Reshaping a nanobody against an Xcc1710-like protein

The starting design is a 122-residue nanobody that lies along an exposed loop of its target, an Xcc1710-like domain-containing protein from Betaproteobacteria. Every structure and binding outcome here is computed, not measured.

Target sequence: MKIASQDNPDILKISRVTSICVDVGEAQITQPFFLGVNHPVNSWIAAMEKITVDAIEQLPLEQYELLLLGTGSKYTVLENDCMGFLSNAIPFEVMTTVSACRTFNIVAGEGRKVLLAALIGSENKTQE

Starting nanobody, numbered sequentially rather than by an antibody scheme: QVQLQESGGGLVQAGGSLRLSCAASGTILSTNSVGWYRQAPGKERELVAGIDQFDLITYADSVKGRFTISRDNAKNTVYLQMNSLKPEDTAVYYCAVHQPPGRGGRGFEEYWGQGTQVTVSS

The target's loop runs from Asn38 to Ser43. The nanobody's framework hydrogen-bonds to its start, the binding loops CDR1 and CDR2 meet its far end, and CDR3 reaches across to the target's Gln58 through Gln63. Each candidate changes the nanobody and is compared with the reference, the best design so far.

Keep, cut or indifferent: methionine in place of Leu56, arginine in place of Ile57, lysine in place of Tyr59 and isoleucine in place of Phe108? Prediction: cut; binding worsens. In CDR2, Met56 extends its packing to the target's Ile29 and Ser43, and Lys59 forms a salt bridge with the target's Glu26. In CDR3, Ile108 adds the target's His39. These gains do not explain the decline.

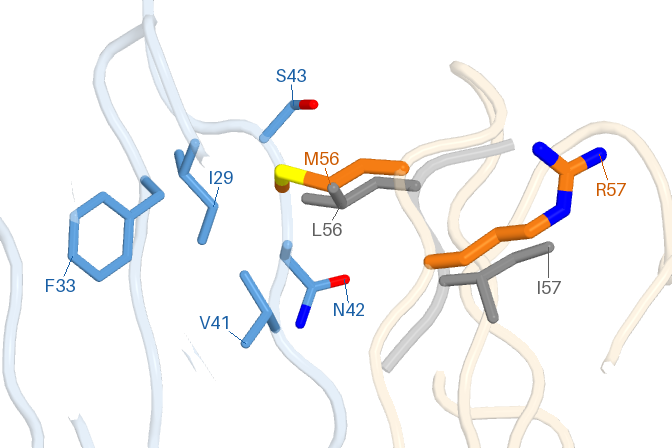
Met56 and Arg57 near the target's Ile29, Val41 and Asn42, with old side chains gray, new ones orange and target residues blue. Dashes in these pictures mark polar contacts in a single prediction; the discussion ignores those that don't recur across predictions.

Do leucine in place of Gly50, glutamine in place of Asp52, threonine in place of Ile57 and tyrosine in place of Pro100 make the binder less effective? Prediction: yes, far less. No reliable bound arrangement emerges. In the reference, Asp52 hydrogen-bonds to the target's Ser43 and Gly50 sits beside its Pro40, so longer side chains may disrupt a close fit.

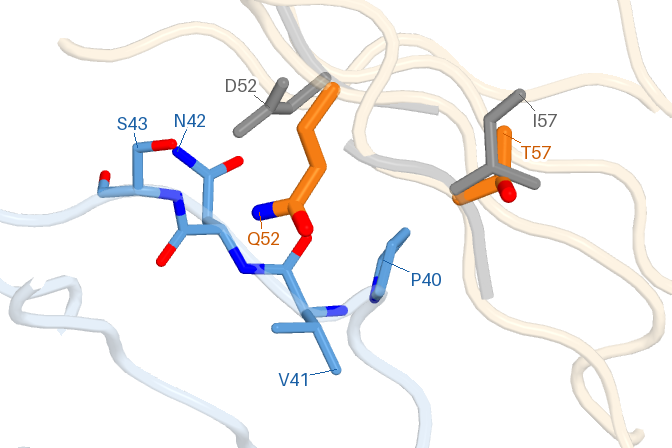
Gln52 and Thr57, laid onto the earlier pose, near the target's Pro40 through Ser43.

True or false: with glutamine in place of Phe54 and tryptophan in place of Phe108, the binder falls behind the reference. Prediction: false; it binds better. Gln54 hydrogen-bonds to the target's Ser43, where phenylalanine only packed. Trp108 keeps the target's Pro60, trades packing on Gln63 for Phe34 and Leu59, and hydrogen-bonds to the Gln58 backbone. Tryptophan's broad ring and NH group plausibly suit this greasy patch with a polar edge, though either change could drive the gain. Both carry forward in the new reference.

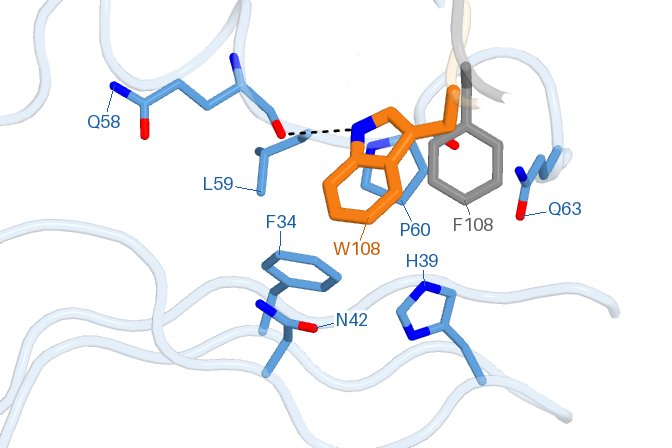
Trp108 in place of phenylalanine, by the target's Phe34, Gln58, Leu59 and Pro60.

Is binding preserved, improved or reduced with asparagine in place of Gly50 and serine in place of Arg106? Prediction: sharply reduced. Asn50 packs against the target's Pro40, but the binder's Tyr37 and Gln54 lose their hydrogen bonds, and its Leu56 leaves the target's Val41. Ser106, like the arginine, only grazes the target. A side chain at 50 may wedge the surfaces apart.

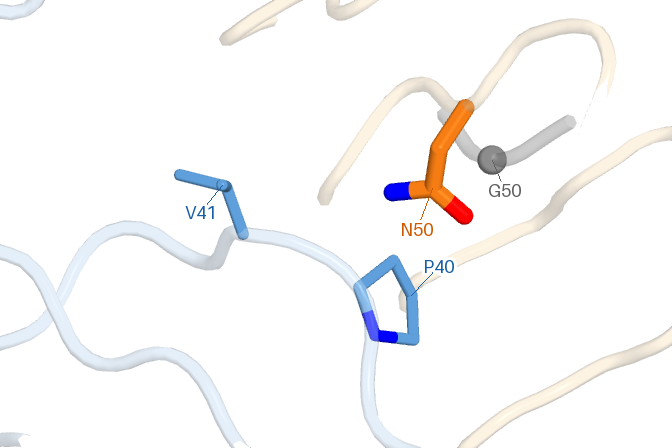
Asn50 in place of glycine, beside the target's Pro40 and Val41.

What is the call on arginine in place of Gly50, glycine in place of Leu56, aspartate in place of Tyr59 and glycine in place of Arg106? Prediction: cut; binding is much worse. The model finds no convincing complex. Arginine may crowd the target's Pro40, while Gly56 has no side chain to cover the target's Ile29 and Val41.

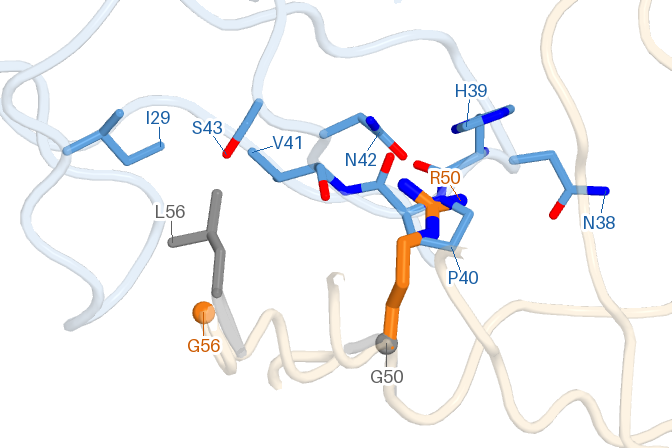
Gly56 and Arg50, laid onto the earlier pose, near the target's Ile29, Pro40 and Val41.

Is the binder less effective with asparagine in place of Gly35, isoleucine in place of Gly50, asparagine in place of Leu56 and glutamate in place of Trp108? Prediction: yes, by a wide margin. Its placement becomes uncertain. Both glycines beside the target's Pro40 gain bulk, and two hydrophobic contact residues turn polar. Any of these could be responsible.

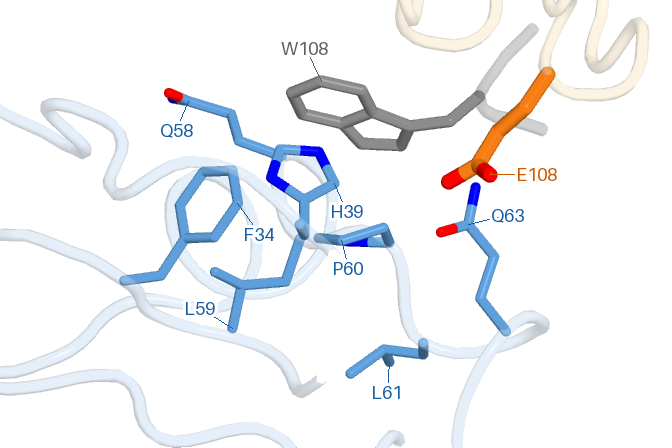
Glu108, laid onto the earlier pose, near the target's Phe34, Leu59 and Pro60.

True or false: binding suffers with threonine in place of both Ile28 and Ile57, and serine in place of both Thr58 and Glu110. Prediction: false; it improves. Ser58 gives up threonine's packing on the target's Val24 but stays against Val41 and hydrogen-bonds to its backbone. Shedding a methyl group may let the hydroxyl settle closer, although none of these changes is tested alone. The other three touch the target little or not at all, and the binder's Gln54 loses its hydrogen bond. All four carry forward in the new reference.

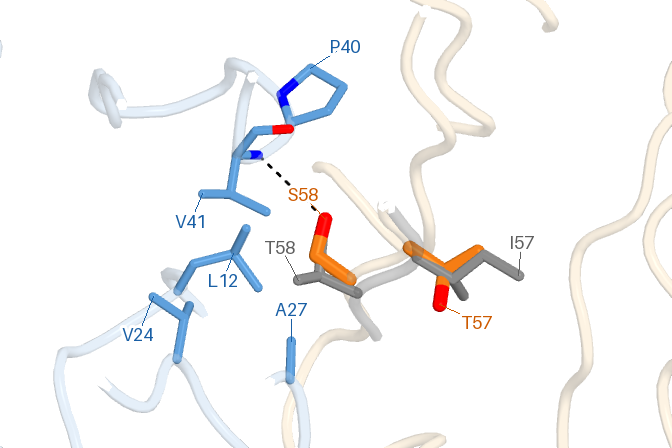
Ser58 and Thr57 near the target's Val24, Ala27 and Val41.

Do asparagine in place of Gln54 and asparagine in place of Ser58 preserve, improve or reduce binding? Prediction: they greatly reduce it. Asn54 gains a hydrogen bond to the target's Ser43. Asn58 packs on the target's Leu12 and Val41 but loses the bond to the Val41 backbone, which may be the more valuable one.

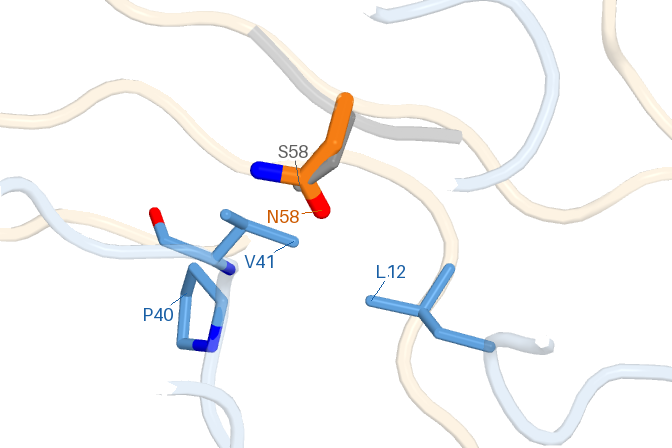
Asn58 in place of serine, by the target's Leu12, Pro40 and Val41.

Keep or cut glycine in place of Pro101 and tyrosine in place of Arg106? Prediction: cut; binding weakens. In the current reference, Arg106 rests against the target's Phe85, and Pro101 brushes its Glu57 and Gln58. Neither replacement holds a lasting contact, and glycine may also loosen CDR3.

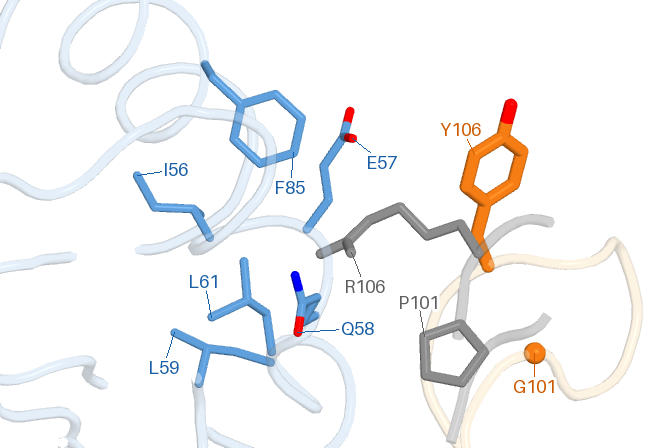
Tyr106 and Gly101, with the target's Glu57, Gln58 and Phe85.

Do tryptophan in place of Leu56 and aspartate in place of Thr57 make the binder less effective? Prediction: yes, less effective. Trp56 keeps leucine's partners and spreads onto the target's Gln31, Phe33 and Ser43. However, the binder's Ser58 stops packing on the target's Val41, and Asp57 puts a charge near the target's nonpolar Ala27. These costs may outweigh the wider coverage.

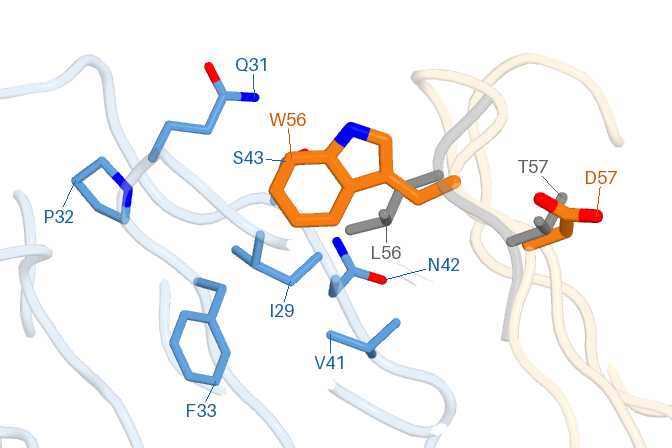
Trp56 and Asp57 near the target's Ile29, Gln31, Phe33 and Val41.

True or false: with asparagine in place of Gln54 and leucine in place of Ser58, the binder loses ground. Prediction: true; it binds far less well. Leu58 packs against the target's Leu12, Val24, Ala27 and Val41, but its side chain cannot hydrogen-bond. That again points to serine's backbone bond, although both candidates also carry Asn54, which bonds to the target's Ser43 and could share the blame.

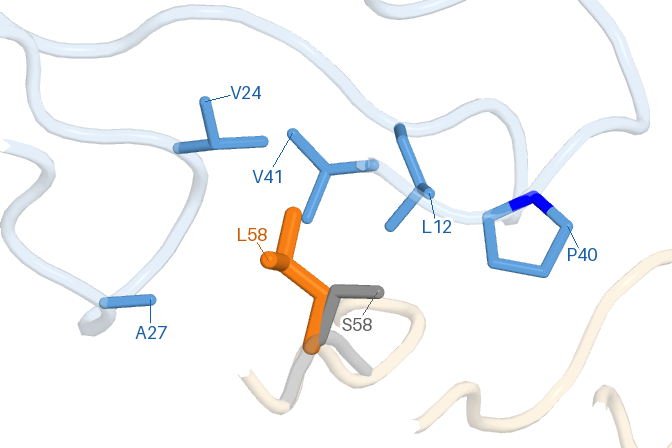
Leu58 in place of serine, among the target's Leu12, Val24, Ala27 and Val41.

Is binding preserved, improved or reduced with tyrosine in place of Gln53 and serine in place of His98? Prediction: heavily reduced. Tyr53 trades a hydrogen bond to the target's Asn42 for one to the Ser43 backbone, plus packing on Ser43 and Ile45. In CDR3, Ser98 seems too short to replace histidine's ring against the target's His39 and Pro40.

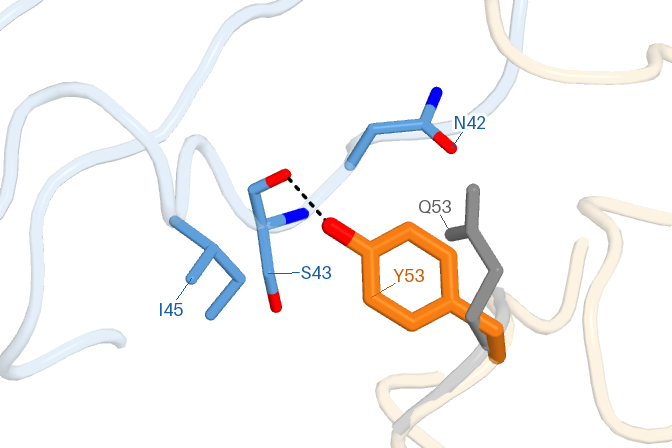
Tyr53 in place of glutamine, by the target's Asn42, Ser43 and Ile45.

What is the call on glutamine in place of Ser33, alanine in place of Gly35, aspartate in place of Ser58 and isoleucine in place of Pro101? Prediction: cut; binding falls steeply. No dependable pose is found. The changes remove the serine hydroxyls that bond to the target's Asn42 and Val41 and add bulk near its Pro40, so several causes are plausible.

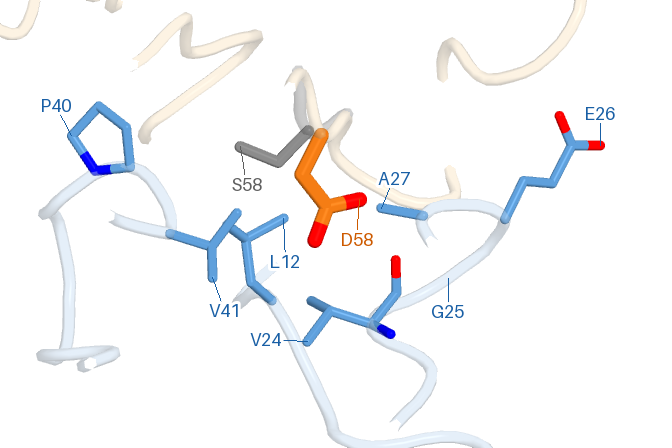
Asp58, laid onto the earlier pose, near the target's Leu12, Val24 and Val41.

Do proline in place of Asp52 and phenylalanine in place of Trp108 leave the binder less effective? Prediction: yes, much less. The complex is no longer modelled with confidence. Proline cannot reproduce aspartate's bonds to the target's Ser43, and phenylalanine lacks the ring NH to offer the target's Gln58 backbone. Since the starting design docks with Phe108, proline is the likelier cause.

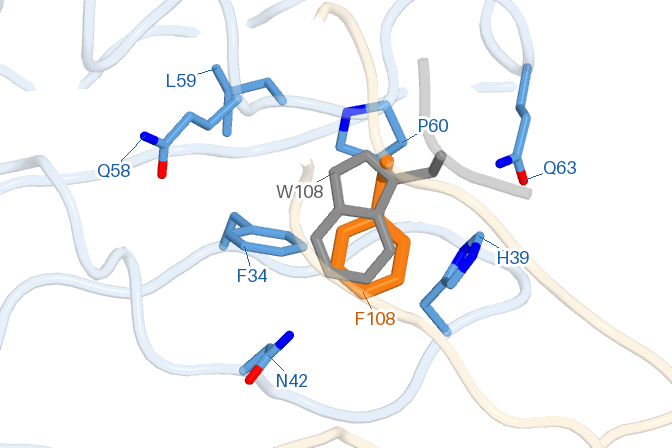
Phe108 in place of tryptophan, with the target's Phe34, Gln58 and Pro60.

True or false: glycine in place of Asp52 and aspartate in place of Ser58 put the binder behind the reference. Prediction: true, far behind. Asp58 forms a salt bridge with the target's Lys13, but the hydrogen bonds from binder positions 52 and 58 to the target's Ser43 and Val41 disappear. The new charge pair apparently cannot replace that hold on the loop.

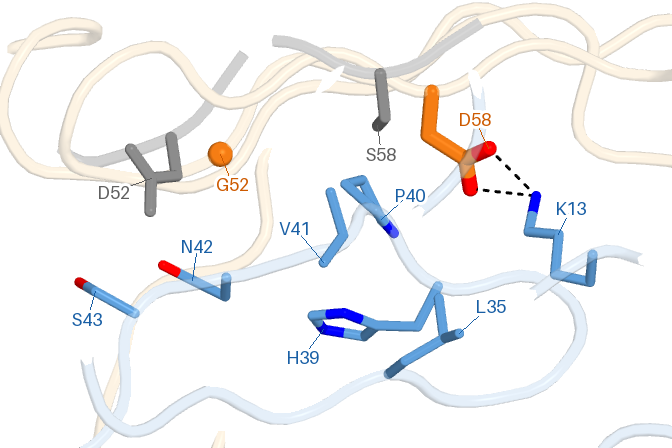
Asp58 and Gly52 near the target's Lys13, Val41 and Ser43.

Is binding preserved, improved or reduced by isoleucine in place of Ser33 and asparagine in place of Arg106? Prediction: greatly reduced. The nanobody finds no clear seat. Isoleucine's side chain cannot supply serine's hydrogen bond to the target's Asn42, and asparagine may be too short to reach the target's Phe85.

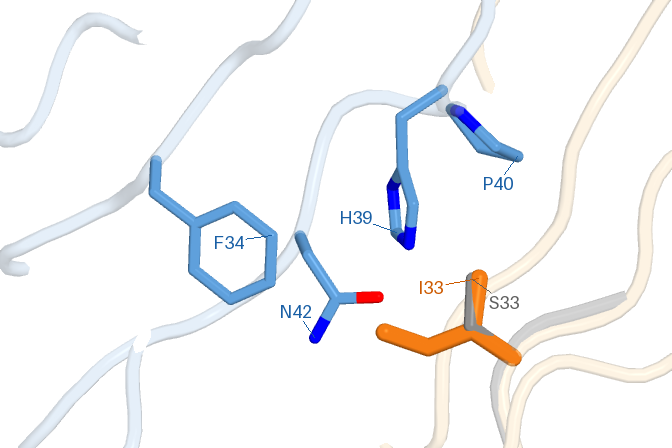
Ile33, laid onto the earlier pose, near the target's His39, Pro40 and Asn42.

Keep or cut valine in place of Leu56 and alanine in place of Pro101? Prediction: cut; binding drops sharply. Leucine packs on the target's Ile29, Val41 and Asn42, whereas valine only skims this surface, suggesting that reach matters as well as hydrophobicity. Ala101 loses proline's light touch on the target.

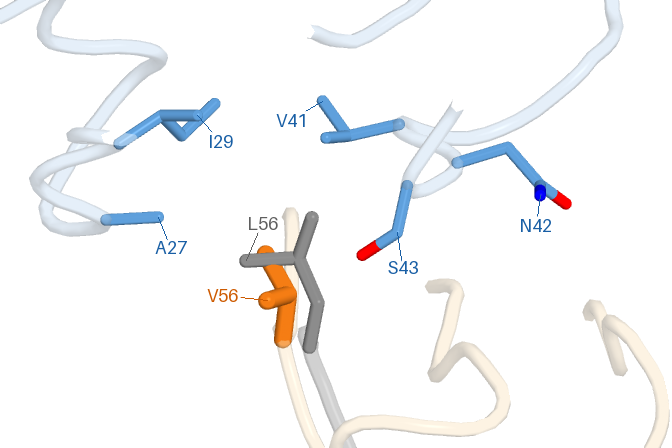
Val56 in place of leucine, near the target's Ile29, Val41 and Ser43.

Do leucine in place of Ser33 and serine in place of Asp52 make the binder less effective? Prediction: yes, less effective. Leu33 packs on the target's Phe34, His39, Pro40 and Asn42, so a larger residue can fit here. But serine's bond to the target's Asn42 and aspartate's bonds to its Ser43 are gone, and the added packing seems to compensate only partly.

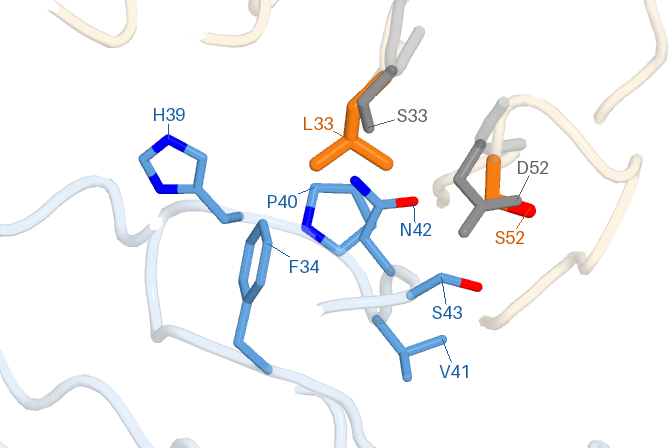
Leu33 and Ser52 near the target's Phe34, Pro40, Asn42 and Ser43.

The best design overall is the seventh candidate, carrying Thr28, Gln54, Thr57, Ser58, Trp108 and Ser110. It is predicted to bind far better than the start, with a confidently modelled interface.

Final nanobody: QVQLQESGGGLVQAGGSLRLSCAASGTTLSTNSVGWYRQAPGKERELVAGIDQQDLTSYADSVKGRFTISRDNAKNTVYLQMNSLKPEDTAVYYCAVHQPPGRGGRGWESYWGQGTQVTVSS

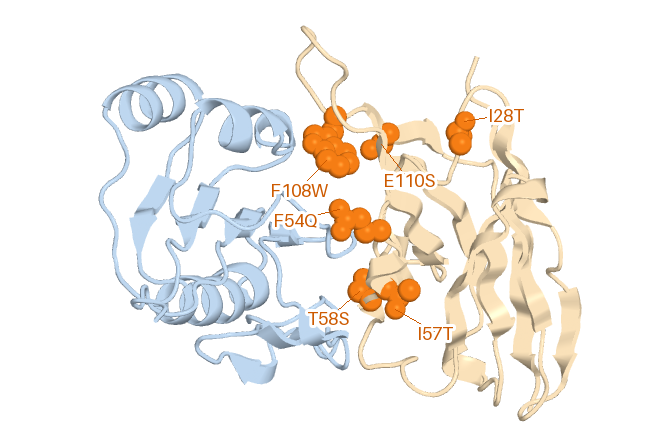
The final complex, with the target pale blue, the binder pale orange and side chains that differ from the start as orange spheres.

What does this target want? Since changes always come in groups, the lessons for single positions are inferences. The predictions favor a set of hydrogen bonds along the target's loop: the binder's Tyr37 and Arg45 to Asn38, Ser33 and Gln53 to Asn42, Asp52 to Ser43, and a small hydroxyl-bearing residue at 58 to the Val41 backbone.

Around those bonds, they favor leucine at binder position 56 over the target's Ile29 and Val41, His98 against its His39 and Pro40, Trp108 on its Phe34 and Pro60, and Arg106 reaching its Phe85. The framework's Leu47 also packs on the loop, and Ser62 bonds to the target's Asp10.

The predictions argue against adding side chains at the binder's Gly35 and Gly50, shortening Leu56 or replacing Pro101. They also discourage trading the loop's hydrogen bonds for extra packing or a salt bridge, since a candidate can gain new contacts and still be expected to bind less well.